Substitutions in an antibody Fv against a BrnT family toxin

The target is a BrnT family toxin from Sphingomonadaceae: MIIVWDEPKRQANLVEHGIDFADMGAGFFLSVLVIPAMDGRFAAIGEMHGTITVIFAAVGTEGVSLIFARPASITKPSLLP

The starting Fv, numbered sequentially along each chain: VH: QVQLQQSGPGLVKPSGTLSLTCAVSGASITSLDQWSWVRQSPGRGLEWIGGIIPNDITSYSPSLKSRVTMSVDQPKNQFSLHLTSVTAADTAVYYCARKHKRNVYWGQGTLVTVSS VL: DIQLTQSPSSLSVSVGDRVTITCRASQAILFLLAWYQQKPGKAPKLLLYAADNLQSGVPSRFSGSGSGTDFTLTISSLQPEDFATYYCQHLTLNGFFGGGTKVEIK

The predicted pose of the binder on its target:
């Protein structure tokens, strides 16, 4: 699995939500709950310093593009208590 | 040590309601988990009925959506399945399941027969 | 909604054979696929998680490959206890199953 992102998006996400895409390893995706999202994307719900939601998409056959990440308490109340 | 114990009637009349409960021990139903119901008609494959992420989202199979409800009872640490207007085609073994991280835990299965 | 198409629907094989089962998704699903083994009268048993991650306690003769739309379960040398039905499942909340592949003795 190769994890990629747009660097301006990484910096914006870190400033706005305190979550750095660069801290996200392949192991995160082995322990998440996944919900299908629009346009063939996915929402992952998992633990990284608390509960977070990550929007991601496929890049080729083996790549994951990180699009957006935020704490559950800031995003939609779609997470476990 | 997580156990999923199923209960509910094994015989349901046509046009009636199938109701099953999955009681969970060794884990809290409010954890970061996915809870689902799956069924298997005699001699056939596995069919996903629906799933719940508690306090977030419930999703149902399109083929059953008009007749199915699932719910979580957090105080009792249980989740339930209700399927209305049943026919012989709903005769199956029903399983509850828990997905926690990369592990999946299954109930023992309940054969439900729809018979006049 | 995702459809998963397994092939073949059944196999007649001998102990020691290399077995290959395929699962094709109707849309790209990355690595979001699991493989299960099921024996009559039993709940399914998870073999492989996220396409190619072998579950604890599952023999190393089982392996998975693929990402995107095409996935493969391989048994390198079939053992007597491997006669069973195998299913793929989409690893999202919408956990649709493939139609199954029955592996039976020749």
């Amino acid at each position: 699995m190769i994890i990629v992102w747009d660097e301006p998006k990484r910096q914006a996400n870190l400033v706005e939500h305190g979550i750095d895409f660069a801290d996200m390893g392949a192991g995160f995706f082995l322990s998440v709950l996944v919900i299908p999202a629009m346009d063939g994307r996915f929402a992952a719900i998992g633990e990284m310093h608390g509960t977070i939601t990550v929007i991601f998409a496929a890049v080729g056959t083996e790549g994951v593009s990180l699009i957006f990440a935020r704490p559950a308490s800031i995003t939609k109340p779609s997470l476990l208590p | 040590q997580v156990q999923l114990q199923q209960s509910g009637p094994g015989l349901v009349k046509p046009s009636g309601t199938l109701s099953l409960t999955c009681a969970v021990s060794g884990a809290s139903i409010t954890s970061l988990d996915q809870w689902s119901w799956v069924r298997q008609s005699p001699g056939r494959g596995l069919e996903w009925i629906g799933g719940i992420i508690p306090n977030d989202i419930t999703s149902y199979s399109p083929s059953l959506k008009s007749r199915v409800t699932m719910s979580v009872d957090q105080p009792k640490n249980q989740f339930s399945l209700h399927l209305t207007s049943v026919t012989a085609a709903d005769t199956a073994v029903y399983y509850c399941a828990r997905k926690h991280k990369r592990n999946v835990y299954w109930g023992q299965g309940t054969l439900v027969t729809v018979s006049s | 909604d995702i459809q998963l198409t397994q092939s073949p629907s059944s196999l007649s094989v001998s102990v020691g054979d290399r077995v290959t089962i395929t699962c094709r998704a109707s849309q790209a699903i990355l690595f979001l696929l699991a493989w299960y083994q099921q024996k009559p009268g039993k709940a399914p048993k998870l073999l492989l998680y996220a396409a190619d991650n072998l579950q604890s306690g599952v023999p190393s003769r089982f392996s998975g490959s693929g990402s995107g739309t095409d996935f493969t379960l391989t048994i390198s040398s079939l053992q007597p206890e491997d006669f069973a039905t195998y299913y793929c499942q989409h690893l999202t909340l919408n956990g649709f199953f493939g139609g199954g592949t029955k592996v039976e003795i020749k």

All structures and outcomes here are computed predictions, with nothing measured at the bench.

The first trial, heavy Gln34→Tyr, gives a large predicted loss. The glutamine in CDR-H1 only grazes target Leu33, and with tyrosine the complex cannot be modelled reliably. The ring may be too bulky for the site.

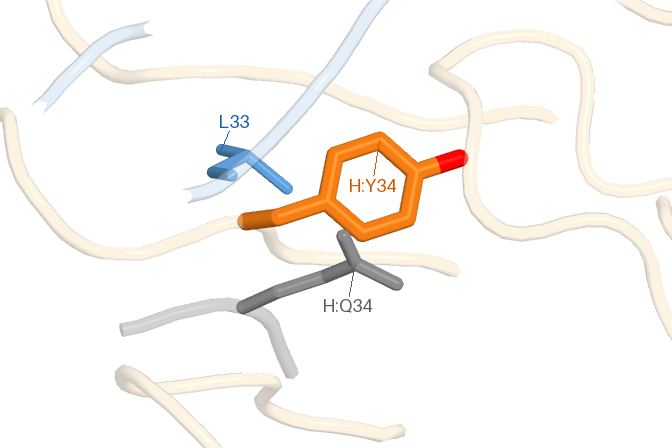
Heavy Gln34→Tyr beside target Leu33, with the old side chain gray, the new one orange and target residues blue. Each close-up shows one of several predicted models, with close polar atoms joined by dashes; some don't hold up in repeat predictions, and the text doesn't count them.

Light Thr92→Arg, in CDR-L3, sharply decreases predicted affinity relative to the starting design. Threonine rests against target Val34, Pro36 and Phe42, whereas arginine yields no dependable pose. A long, charged side chain probably suits this hydrophobic patch poorly.

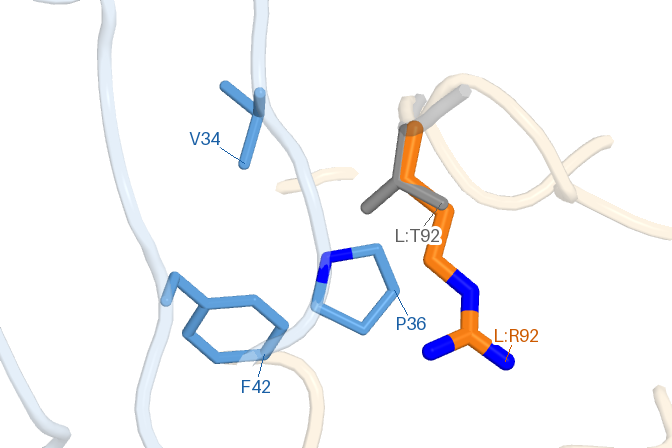
Light Thr92→Arg laid onto the earlier design's pose, with target Val34, Pro36 and Phe42.

Heavy Asp33→Ser outperforms the start in silico and becomes the working design. Either residue at this CDR-H1 position only brushes target Leu33, but neighbouring heavy Leu32 now reaches target Ile45. A smaller, uncharged side chain may let the loop settle against the nonpolar surface.

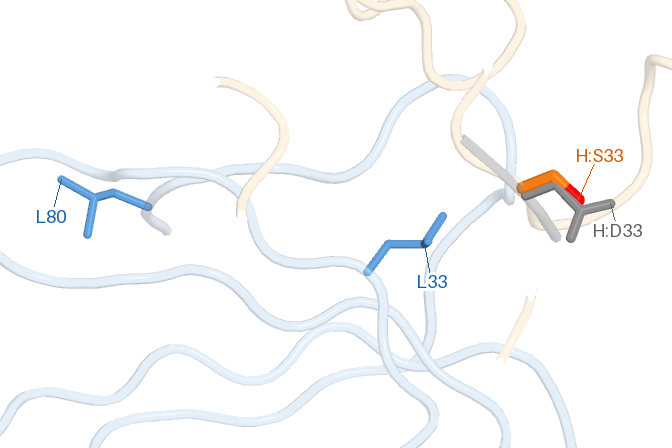
Heavy Asp33→Ser with target Leu33 and Leu80.

With light Thr92→Pro, the predicted effect is strongly negative. Proline keeps target Val34 and Phe42 but gives up Pro36. It also removes a hydroxyl and constrains the backbone, perhaps awkwardly, right beside the main-chain hydrogen bond between light Leu93 and target Val34.

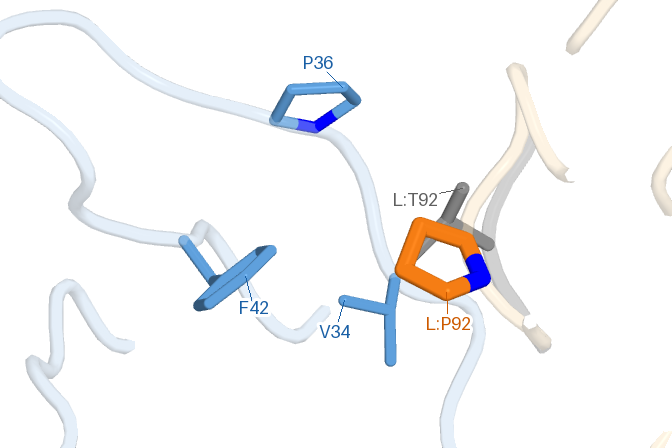
Light Thr92→Pro with target Val34, Pro36 and Phe42.

Heavy Asn55→Tyr, in CDR-H2, leaves predicted affinity about where it was. Asparagine hardly meets target Thr75, while tyrosine lies against target Ile74. The added packing apparently counts for little, and the working design keeps asparagine.

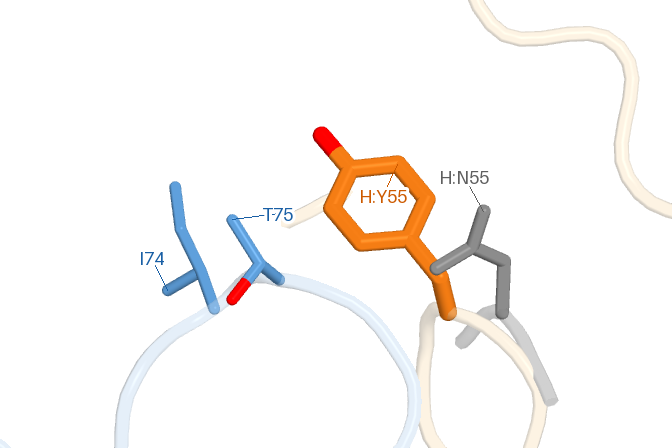
Heavy Asn55→Tyr with target Ile74 and Thr75.

Light Thr92→Gly underperforms the working design in silico. Threonine's packing dwindles to a glancing contact with target Val34. Light Leu93 picks up target Ile35 and Pro36, but heavy Ile53 and Ile57 both lose target Ile35, and light Leu30 loses target Phe42. Removing this one side chain seems to disturb how both chains sit.

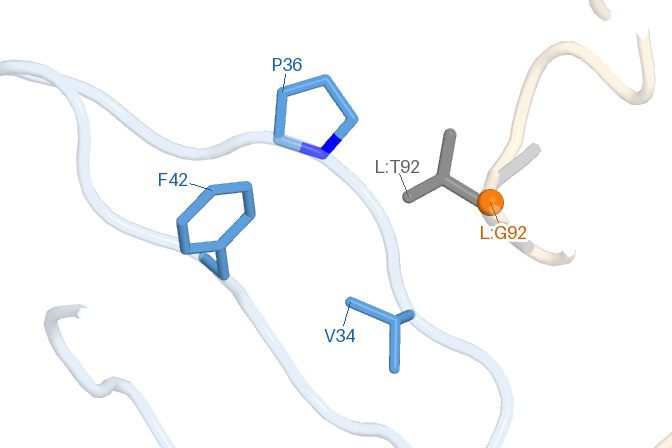
Light Thr92→Gly with target Val34, Pro36 and Phe42.

Heavy Leu32→Ser brings a steep predicted loss. This CDR-H1 leucine spans target Leu33, Ile45, Gly46 and Glu47, and the serine variant has no trustworthy placement. A short, polar side chain presumably cannot replace that broad hydrophobic contact.

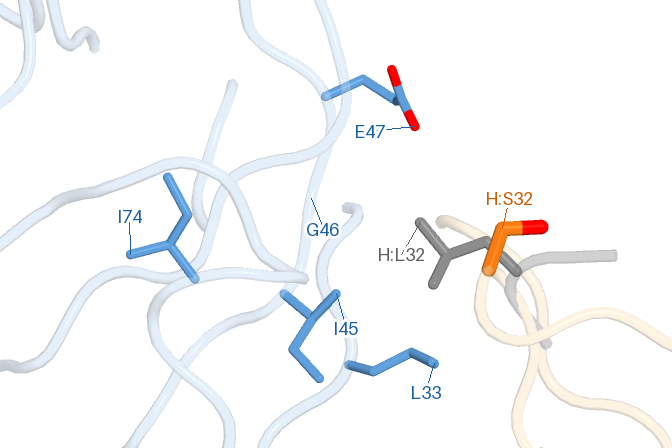
Heavy Leu32→Ser with target Leu33, Ile45, Gly46, Glu47 and Ile74.

Heavy Pro54→His is roughly neutral in silico and is not carried forward. Where the CDR-H2 proline skims target Thr75, histidine packs against target Ile74 and Thr75 and hydrogen bonds to the backbone of the former. As at heavy position 55, extra contact with this stretch brings no evident benefit.

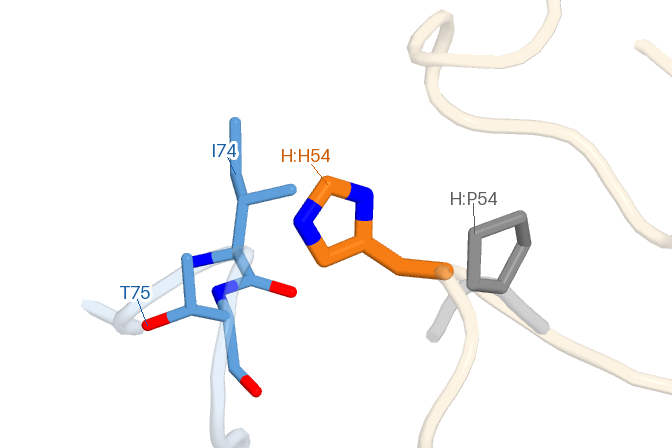
Heavy Pro54→His with target Ile74 and Thr75.

For heavy Ser33→His, predicted affinity decreases greatly. Serine makes only marginal contact with target Leu33, and histidine leaves the pose uncertain. Taken with the aspartate result, this suggests that the position needs a small residue.

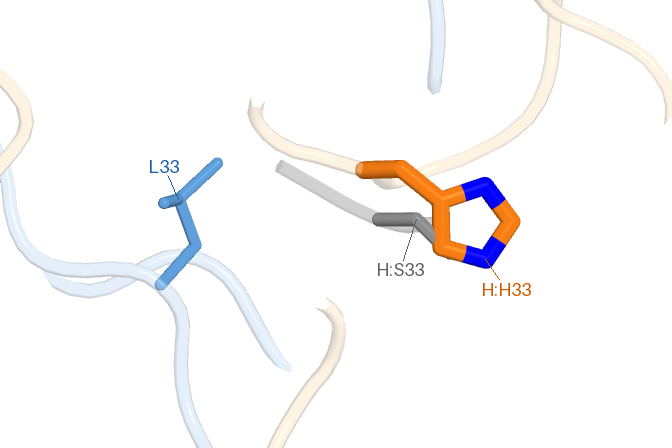
Heavy Ser33→His with target Leu33.

Light Leu30→Ala, in CDR-L1, gives a predicted gain and joins heavy Ser33 in the working design. Leucine touches target Phe42, Phe56, Ala58 and Val64; alanine retains only Ala58, but light Leu32 now meets target Phe56. Trimming one side chain may allow another in the loop to seat better.

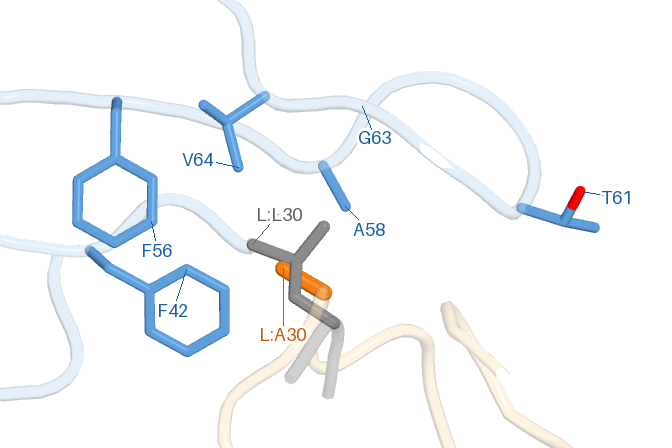
Light Leu30→Ala with target Phe42, Phe56, Ala58, Thr61, Gly63 and Val64.

Light Leu93→Arg underperforms by a wide margin in silico. The CDR-L3 leucine pairs its backbone with that of target Val34, and no reliable complex emerges with arginine. Arginine could in principle make the same bond, so the likely difficulty is its size or charge beside a nonpolar strand.

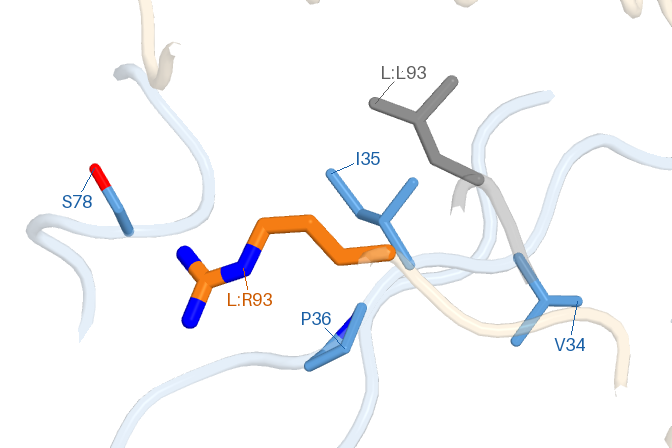
Light Leu93→Arg with target Val34, Ile35, Pro36 and Ser78.

Light Thr92→Tyr produces a large predicted loss. The ring still contacts target Val34 and Phe42, but neither it nor light Asn94 holds target Pro36, and the backbone bond from light Leu93 to target Val34 disappears. The extra bulk plausibly pushes CDR-L3 off the strand.

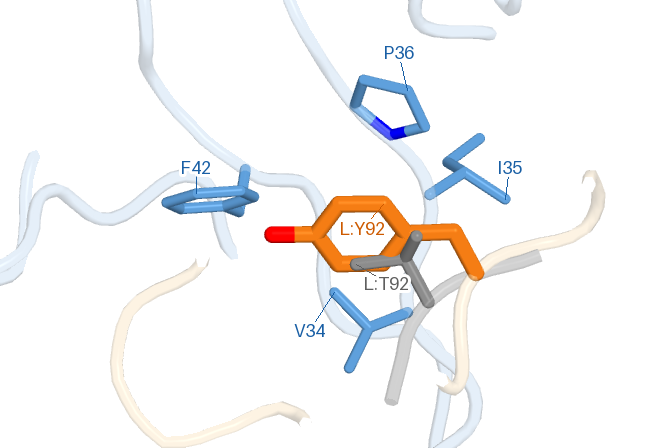
Light Thr92→Tyr with target Val34, Ile35, Pro36 and Phe42.

The predicted effect of light Thr92→Phe is also strongly negative. Phenylalanine keeps threonine's partners, target Val34, Pro36 and Phe42. However, heavy Lys99 loses its hydrogen bond to the target Val32 backbone, light Ala30 leaves target Ala58, and light Leu32 leaves target Phe42. Even without a hydroxyl, a ring seems to fit only at the expense of other contacts.

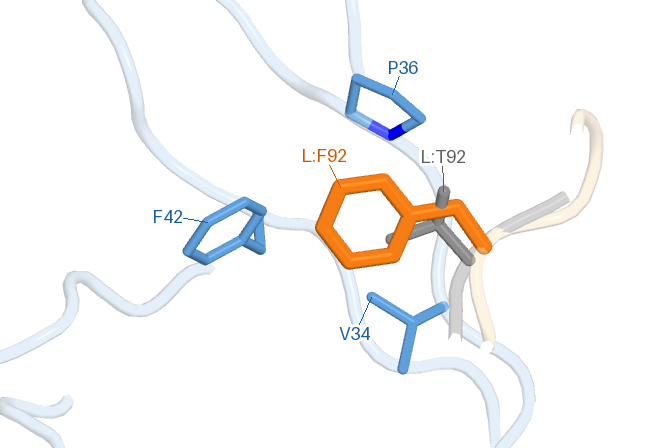
Light Thr92→Phe with target Val34, Pro36 and Phe42.

Heavy Ile57→Gly makes little difference to predicted affinity, so isoleucine stays. Its CDR-H2 contacts with target Ile35 and Leu79 vanish, and glycine finds no lasting partner, while heavy Asp56 comes against target Ile45. Either that compensates or the isoleucine contributes little.

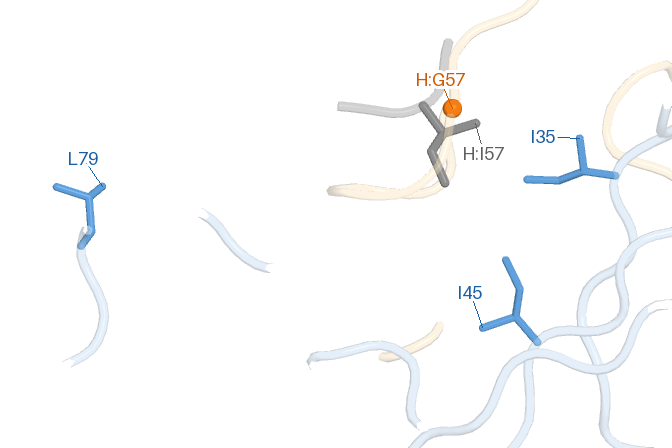
Heavy Ile57→Gly with target Ile35, Ile45 and Leu79.

With light Phe31→Tyr, predicted affinity increases, and the working design takes the substitution. The CDR-L1 ring keeps target Met1, Phe29 and Val64, adds target Phe56, and gains a hydrogen bond to the target Phe29 backbone. The hydroxyl probably supplies a polar anchor while preserving the aromatic packing.

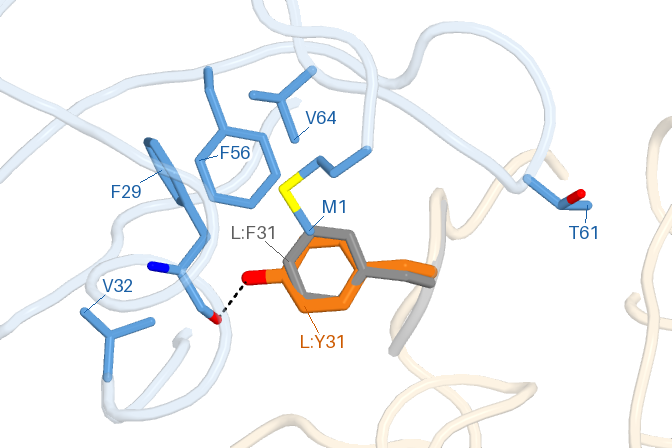
Light Phe31→Tyr with target Met1, Phe29, Val32, Phe56, Thr61 and Val64.

Light Leu32→Ile results in a predicted loss. Both isomers reach target Val34, Phe42 and Phe56 from CDR-L1, but light Thr92 now loses target Phe42. Heavy Arg102 gains hydrogen bonds to target Ser31 and the target Gly27 backbone, and packs against that serine, without making up the difference. Branching nearer the backbone may upset the fit around target Phe42, though the contacts do not settle this.

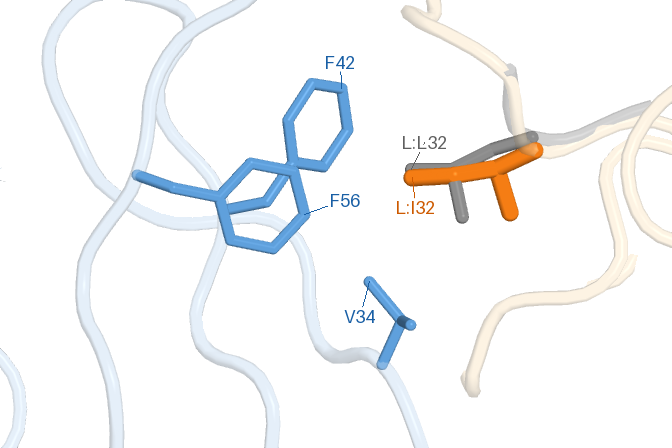
Light Leu32→Ile with target Val34, Phe42 and Phe56.

Light Leu93→Trp underperforms the working design in silico. Tryptophan preserves the backbone bond to target Val34 and adds packing against target Ile35 and Pro36, while heavy Asn55 gains a hydrogen bond to the target Ile74 backbone. Meanwhile heavy Leu32 loses target Glu47, heavy Ile57 loses target Ile35, and heavy Lys99 loses its bond to target Val32. Accommodating the indole appears to displace the heavy chain.

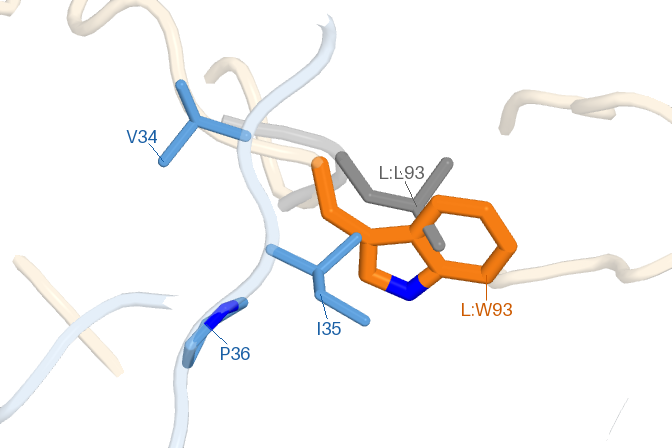
Light Leu93→Trp with target Val34, Ile35 and Pro36.

The best design overall combines heavy Asp33→Ser, light Leu30→Ala and light Phe31→Tyr. It far outperforms the start in silico, and its interface is modelled with confidence.

Its sequence is: VH: QVQLQQSGPGLVKPSGTLSLTCAVSGASITSLSQWSWVRQSPGRGLEWIGGIIPNDITSYSPSLKSRVTMSVDQPKNQFSLHLTSVTAADTAVYYCARKHKRNVYWGQGTLVTVSS VL: DIQLTQSPSSLSVSVGDRVTITCRASQAIAYLLAWYQQKPGKAPKLLLYAADNLQSGVPSRFSGSGSGTDFTLTISSLQPEDFATYYCQHLTLNGFFGGGTKVEIK

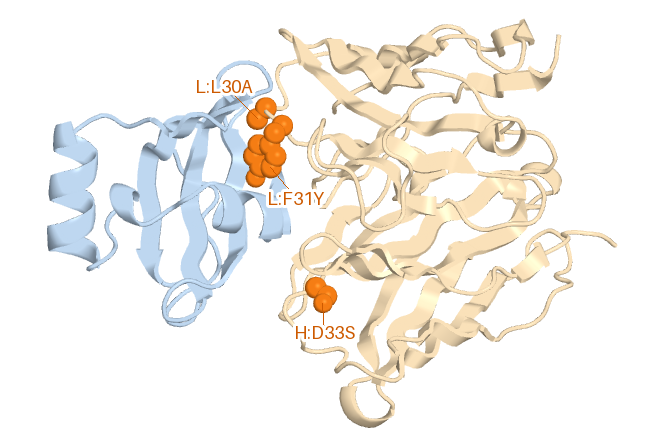
The whole final complex, with the target pale blue, the binder pale orange and side chains that differ from the start as orange spheres.

The predictions favor a binder that fits closely over the target's hydrophobic strands. On the light chain, that means Leu32 against target Val34, Phe42 and Phe56, a compact Thr92 against target Val34, Pro36 and Phe42, and Tyr31 combining aromatic packing with a bond to the target Phe29 backbone. On the heavy chain, it means a hydrophobic Leu32 over target Leu33 and Ile45. Hydrogen bonds from light Leu93 and heavy Lys99 to the backbone of target Val34 and Val32, respectively, look worth preserving, although the lysine itself is never varied. Small residues are preferred beside these anchors: serine at heavy 33 and alanine at light 30.

The predictions disfavor arginine or tryptophan at light 93, isoleucine at light 32, serine at heavy 32, histidine at heavy 33, tyrosine at heavy 34, and every replacement tried for light Thr92. They are largely indifferent to the substitutions tried at heavy 54, 55 and 57. Added contact alone is a poor guide to predicted affinity on this target, especially when a larger side chain gains it by dislodging contacts elsewhere.